# Fitting a minibinder to a DUF600 family protein

How does a small protein hold on to a surface that is both oily and acidic? This site on a DUF600 family protein from Bacillales combines nonpolar side chains, an exposed strand and many carboxylates. A partner has to cover the nonpolar patches and satisfy backbone hydrogen bonds while accommodating all that negative charge.

The target sequence: MSFENELNELYKQIAQQVNDLIPIEWSDFYFNGEVKDKEGGVFFFFTPIGSNEPVYSHDIPDIYSIDESVYDEEIHKLFELTVKLQQVFIDNDQEPWFSVTLLLNALGKLNVHFDYSNWHDSEFGPAARIEYFEYKYVSQNKEQLDLDLIERMKKFEEK

The starting design, a 64-residue minibinder: MKKRIPFFIDGKMAILNYTKVIDGDEVYYNVTIDVDGVKVKAVFLEDQSEKMRELMKAIIEALD

Predicted complex (target, then binder):
Amino acid sequence: MSFENELNELYKQIAQQVNDLIPIEWSDFYFNGEVKDKEGGVFFFFTPIGSNEPVYSHDIPDIYSIDESVYDEEIHKLFELTVKLQQVFIDNDQEPWFSVTLLLNALGKLNVHFDYSNWHDSEFGPAARIEYFEYKYVSQNKEQLDLDLIERMKKFEEK
Amino acid sequence: MKKRIPFFIDGKMAILNYTKVIDGDEVYYNVTIDVDGVKVKAVFLEDQSEKMRELMKAIIEALD
């Protein structure tokens, strides 16, 4: 009923959908959803049990031999949950965020972040934003990332 | 470096297949945009939000 209870229910539903999308045992996931005017996308990374290498969500069909159309339908459901989450903010007279991040670690601790930066109208597109997400939350080998791009995105975020 | 990116726009799903190319000092992106099996290839010097959305919307409108 309360605003916070509606958010917590949707966080739980998003986490469950991410879990349902991962075809193996995992320890951590790093979810990001972007929504502007009901348009956008979702992605996540996850760490398989026994591995130090996070897996990019949209590589799942190739890595695990899953039908792309089946996978994409489940991604559509995950996006719809993300749109619902943003709608709860709008329905409660709150400023809509551009993106939401859910980080679930091996101990079961969930961290939630919201980003209000105007990435939608920025010079940084979907691929750049995924690389920046990897830099902030996922990558252990940051030297392999486009550090010039990342520095530009840091400056954009700071204004 | 390749990334598959599903994107939801105008009631459709567009699949963006990015390949980032580093050729000496030049960085550019080869992008294939797939909407309902119709594929459009483009080259971008930067990965820009607005230009990408405009292209996706143009493809969707052409399918009507």

All structures and binding effects here are computed, not measured. Each trial makes a substitution in the working design, the best so far, and is judged against it.

## Trial 1: F8Y

Binder F8, in the first strand, forms a backbone-to-backbone hydrogen bond with target G40 and rests against I75, H76 and F79. What does adding a hydroxyl do?

Prediction: The substitution is predicted to be neutral, and F8 stays. Tyrosine keeps the G40 bond and adds one to the backbone of target H76, but leaves I75. The gain and loss may cancel.

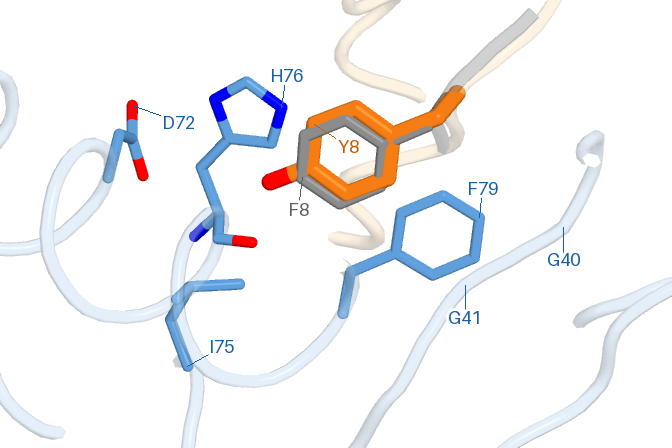
F8Y beside target G40, I75, H76 and F79, with the old side chain gray, the new one orange and target residues blue. These views use one predicted model apiece and draw its polar contacts as dashes; the discussion ignores those that don't recur across predictions.

## Trial 2: K20N

Binder K20, in the second strand, forms salt bridges with target E131 and D146. How does a shorter, uncharged asparagine compare?

Prediction: Predicted binding is unchanged, so lysine remains. N20 has no lasting contact with the target, suggesting that these bridges contribute little. Exposed ion pairs often gain barely more than they pay to shed water.

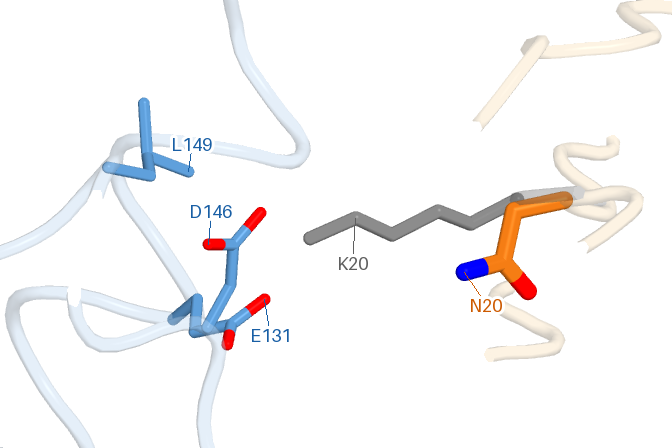
K20N with target E131, D146 and L149.

## Trial 3: D10H

Binder D10 sits in a loop, close to the like charge of target E39. What happens with histidine there?

Prediction: The effect is computed to be neutral, and D10 is retained. The backbone of H10 hydrogen-bonds to target E39, while binder K57 loses its salt bridge to that residue. Relieving the repulsion may be offset by losing the attraction.

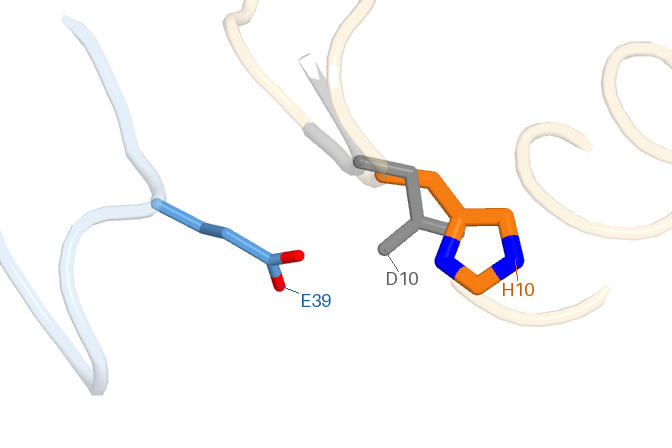
D10H with target E39.

## Trial 4: D47L

Binder D47, another loop residue, only grazes target E123. How does leucine fare in its place?

Prediction: The modelled interaction gets weaker, and leucine is dropped. L47 brushes target E123, G125 and A127 without settling against them. Binder K3 loses its bridge to target E134, and binder I5 comes off target A127. The bulky side chain may disturb the fit while burying little itself.

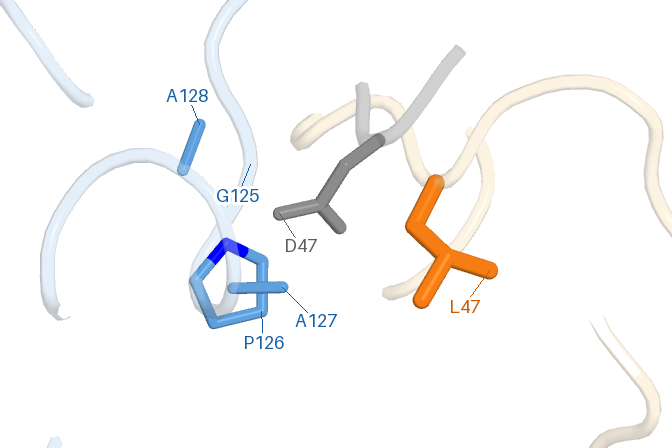
D47L with target G125, P126, A127 and A128.

## Trial 5: D47G

The same binder aspartate, at the fringe of target E123, now becomes glycine. What follows from having no side chain here?

Prediction: Predicted binding is improved, and D47G enters the working design. G47 still only grazes target E123, but the first strand gains packing: binder P6 on target I75, F7 on E39 and F8 on G40. Binder D10 is no longer close to target E39, and binder R53 gives up its salt bridge to target D121 and a hydrogen bond to H120. Since leucine also removes the charge, glycine's small size or backbone freedom is the likelier cause, perhaps letting the binder seat more closely.

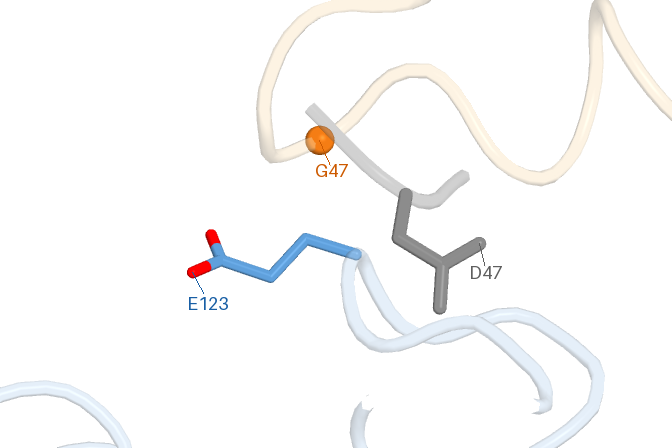
D47G near target E123, with the old binder laid onto the new pose.

## Trial 6: R4G

Binder R4, in the first strand, forms salt bridges with target E68 and D72, and its backbone hydrogen-bonds to Y56. What does glycine do at this position?

Prediction: The substitution is predicted to be strongly deleterious, so R4 stays. The backbone bond survives, but the bridges vanish. Binder F7 and R53 also lose target E39, and binder F8 stops packing on target G40. Arginine probably anchors the strand to the acidic helix, although glycine may also destabilize the strand itself.

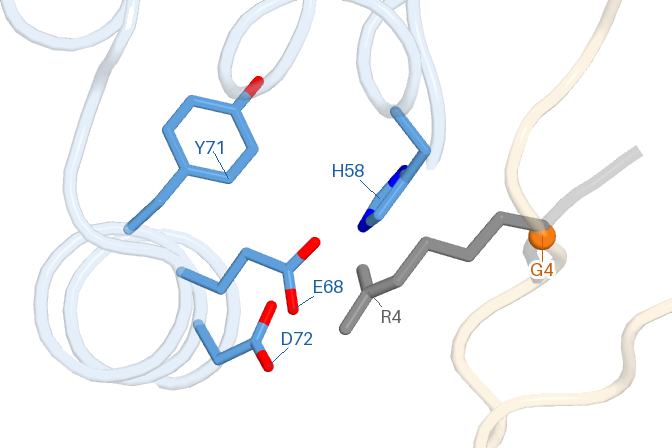
R4G with target H58, E68, Y71 and D72.

## Trial 7: S49A

Binder S49, in the helix, hydrogen-bonds to the backbone of target S122. What is the effect of removing its hydroxyl?

Prediction: Alanine is computed to be unfavorable and is not kept. It merely skims the target loop from S122 to G125, and binder F7 and R53 again lose target E39. The serine's bond likely helps position the helix, with consequences across the interface.

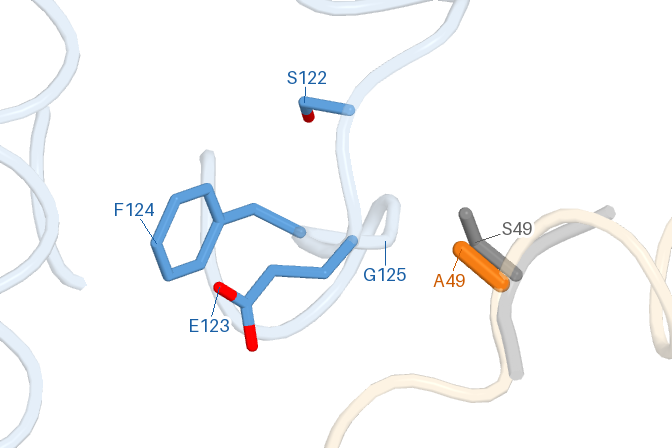
S49A with target S122, E123, F124 and G125.

## Trial 8: K3L

Binder K3, in the first strand, lies against target Y56 and I130 and forms a salt bridge with E134. How does a purely nonpolar leucine compare?

Prediction: Predicted binding is unchanged, and the working design keeps K3. Leucine contacts target Y56 and A127, giving up I130 and the bridge. Nonpolar contact seems able to stand in for what lysine provides.

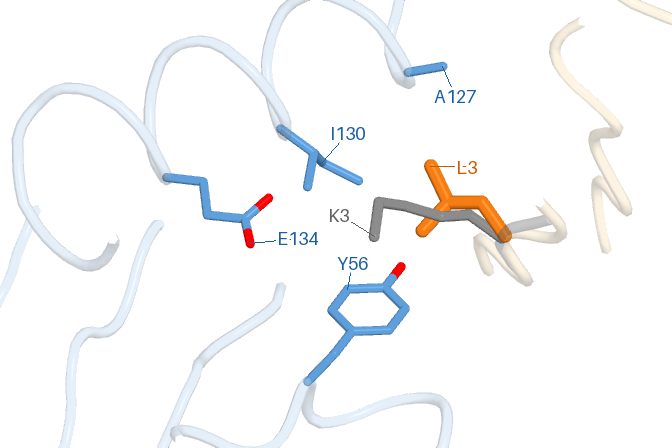
K3L with target Y56, A127, I130 and E134.

## Trial 9: E46P

Binder E46, in the loop beside G47, forms a salt bridge with target R152. What happens when proline replaces it?

Prediction: Proline is predicted to be neutral and is not adopted. It makes no persistent target contact. As with binder K20, the ion pair appears dispensable, and the loop seems to accept a more rigid backbone here.

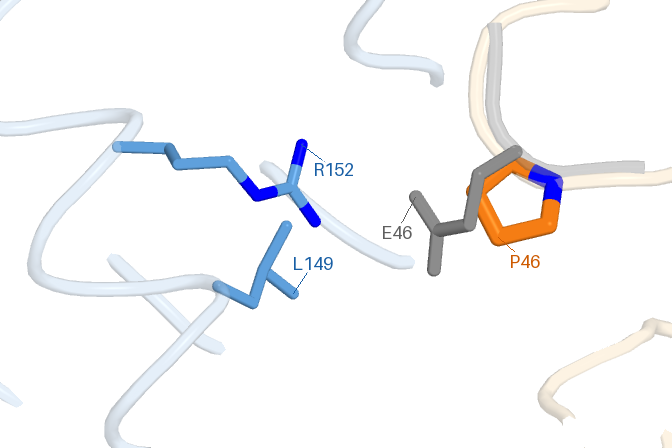
E46P with target L149 and R152.

## Trial 10: K3W

Binder K3, which touches target Y56, I130 and E134, now becomes tryptophan. What does a large aromatic ring do here?

Prediction: The modelled interaction is about as strong as before, so lysine stays. W3 covers target Y56, A127 and I130, and binder M1 reaches target E131. However, the E134 bridge goes, as does the packing of binder F7 on target P126 and F8 on G40. Contact seems to be redistributed with no net gain.

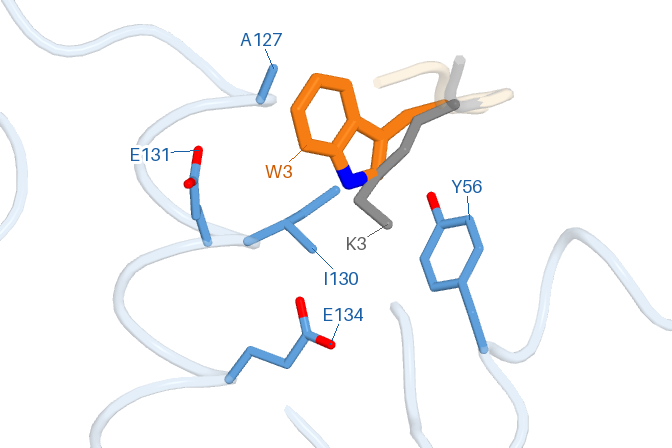
K3W with target Y56, A127, I130, E131 and E134.

## Trial 11: R53N

In the working design, binder R53 extends from the helix to form a salt bridge with target E39. It also leans on target H120 and hydrogen-bonds to its backbone. How does asparagine fare?

Prediction: Predicted binding is reduced, and R53 is retained. N53 scarcely reaches target H120, while binder F7 comes away from target E39 and P126. Asparagine presumably lacks the length and charge to link these separate parts of the target.

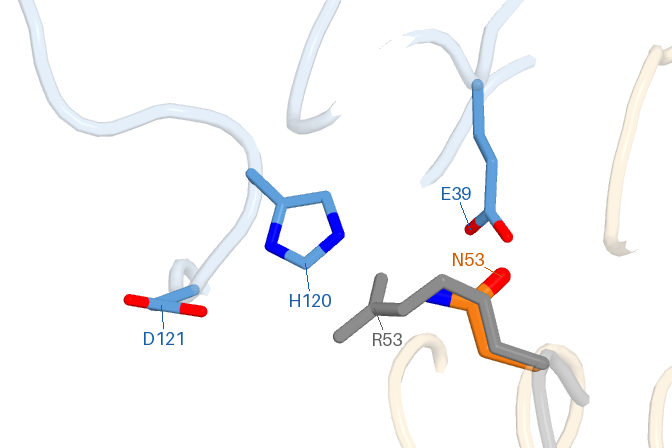
R53N with target E39, H120 and D121.

## Trial 12: K3T

Threonine is short, polar and at home in strands. What happens when it replaces binder K3 beside target Y56, I130 and E134?

Prediction: The substitution is computed to be neutral and is set aside. T3 touches only target Y56. Leucine and tryptophan keep that contact too, so it may be all this position needs to match lysine.

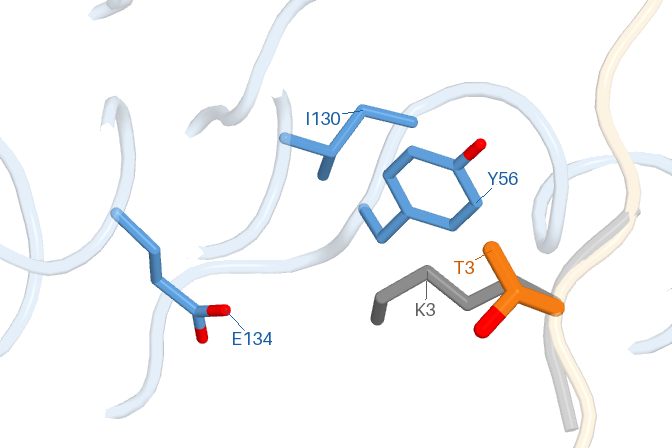
K3T with target Y56, I130 and E134.

## Trial 13: F8L

Binder F8 now rests on target G40, I75, H76 and F79, alongside its backbone bond to G40. What changes if the ring becomes leucine?

Prediction: Predicted binding is unchanged, and phenylalanine remains. L8 preserves the backbone bond and the packing on target H76 and F79. Binder P6 loses target I75, but binder M13 gains H76. An aromatic ring appears unnecessary, perhaps because a neighbor helps cover the patch.

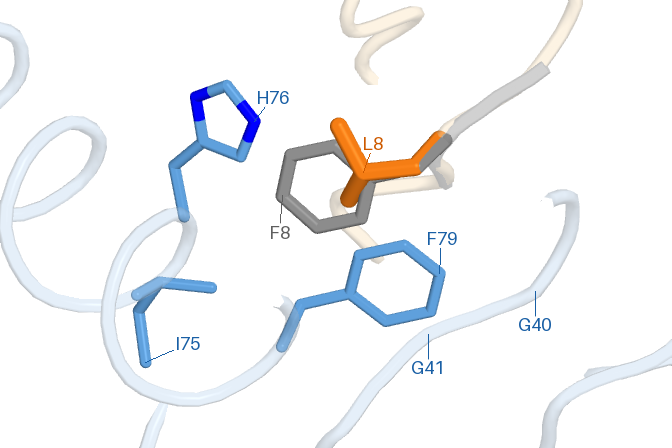
F8L with target G40, I75, H76 and F79.

## Trial 14: F8V

Valine is smaller still. How does it compare with binder F8, which spans target G40, I75, H76 and F79?

Prediction: Valine is predicted to be neutral, leaving the working design as it is. Its side chain packs only on target F79, and binder M13 again takes up target H76. The backbone bond to target G40 persists and may matter more than side-chain size.

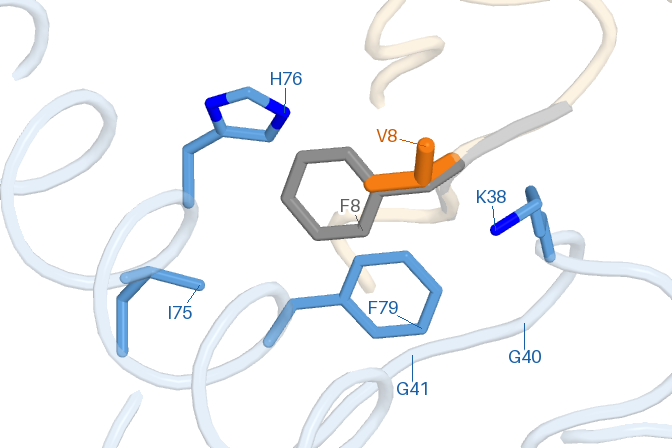
F8V with target G40, I75, H76 and F79.

## Trial 15: M52F

Binder M52, in the helix, makes only glancing contact with target P126. What does phenylalanine do in this space?

Prediction: The modelled interaction gets much weaker, so M52 stays. F52 does pack on target P126, but binder F7 loses both P126 and E39, and binder F8 no longer packs on target G40. The rigid ring probably crowds the first strand, costing more than its own contact is worth.

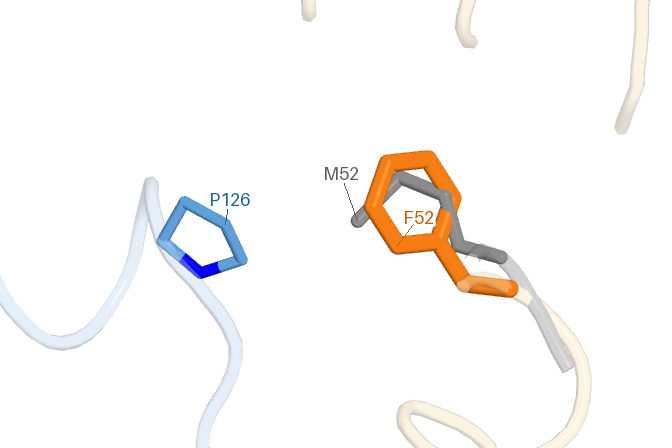
M52F with target P126.

## Trial 16: F8Y

Tyrosine is tried again, this time with G47 in the binder and F8 resting on target G40, I75, H76 and F79. How does it fare in this setting?

Prediction: Once more, predicted binding is unchanged and F8 is kept. Y8 retains the backbone bond to target G40 and bonds to the H76 backbone, while binder positions 6 and 8 both lose target I75. The same trade of packing for a hydrogen bond seems to apply.

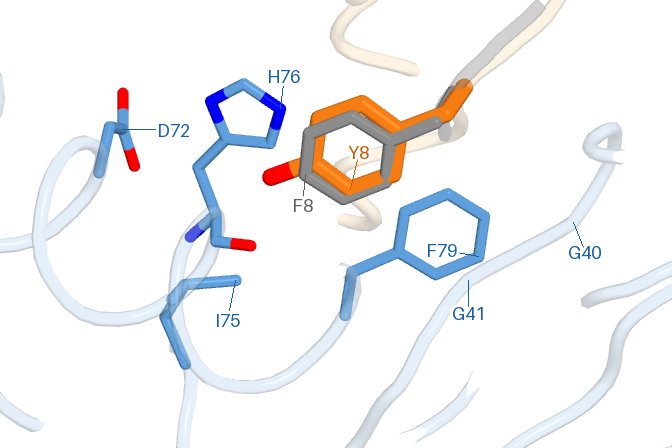
F8Y with target G40, D72, I75, H76 and F79.

## Trial 17: S49L

Binder S49, hydrogen-bonded to the backbone of target S122, now becomes leucine. What is the effect of a larger, nonpolar side chain?

Prediction: Leucine is computed to be highly unfavorable and is discarded. The binder shifts, leaving L49 without a stable target contact. Binder K3 loses target I130, P6 loses I75 and F7 loses E39. Like alanine, leucine cannot make the serine's bond, and its greater penalty suggests that there is also too little room.

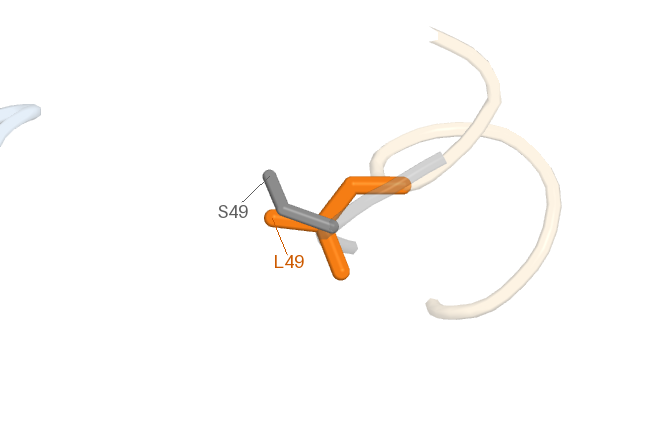
S49L with the old binder laid onto the new pose and no target residue near enough to draw.

## Trial 18: K3R

Binder K3 packs against target Y56 and I130 and pairs with E134. What happens when arginine carries the positive charge instead?

Prediction: The substitution is predicted to be beneficial and joins the working design. R3 keeps target Y56 and the E134 bridge, though not I130. Binder R4 gains packing on target E68, and binder Y29 on target A127. The broad guanidinium group may seat this end of the strand better, but the contacts do not fully explain the gain, since lysine makes the same bridge and uncharged residues do as well as lysine.

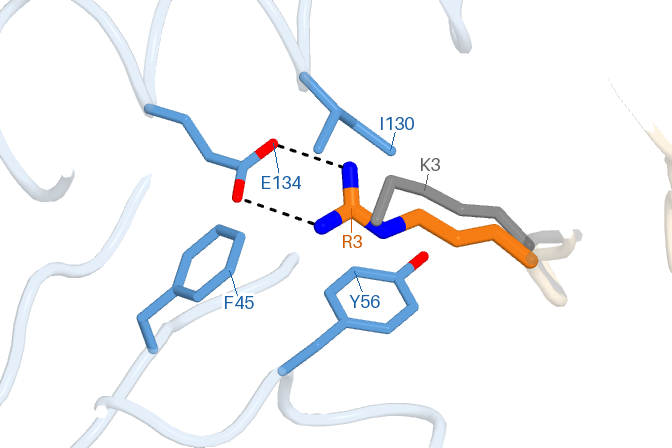
K3R with target F45, Y56, I130 and E134.

## The final design

The best design carries K3R/D47G. Its predicted binding is improved over the start, and its interface is modelled with confidence.

Its sequence: MKRRIPFFIDGKMAILNYTKVIDGDEVYYNVTIDVDGVKVKAVFLEGQSEKMRELMKAIIEALD

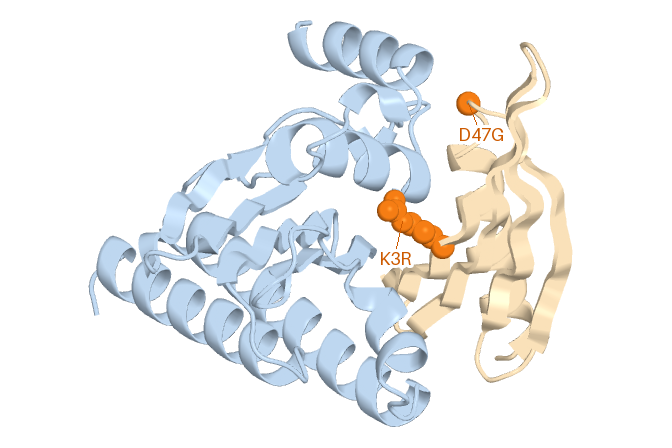
The final complex, with the target pale blue, the binder pale orange and side chains that differ from the start as orange spheres.

## What this target wants from a binder

The predictions favor a binder strand that hydrogen-bonds through its backbone to target Y56 and G40, with nonpolar residues covering the surface nearby. Binder I5 lies on target P126, A127 and I130, P6 on H58 and I75, and F7 on E39, G40 and P126, although these three positions are never varied. Position 8 needs no particular ring: phenylalanine, tyrosine, leucine and valine all serve against target F79.

They also favor long, positive side chains at particular places: binder R4 against target E68 and D72, and R53 between target E39 and H120. Position 3 tolerates varied residues beside target Y56 but does best with arginine, which reaches E134. The salt bridges of binder K20 and E46 each appear optional.

Near the target stretch from S122 to P126, the predictions favor small residues: serine at binder position 49 to bond with the target backbone, and glycine at 47. They argue against stripping away the side chains of R4, S49 or R53, and against adding bulk at 47, 49 or 52, where even a new contact can come at the expense of the strand's fit.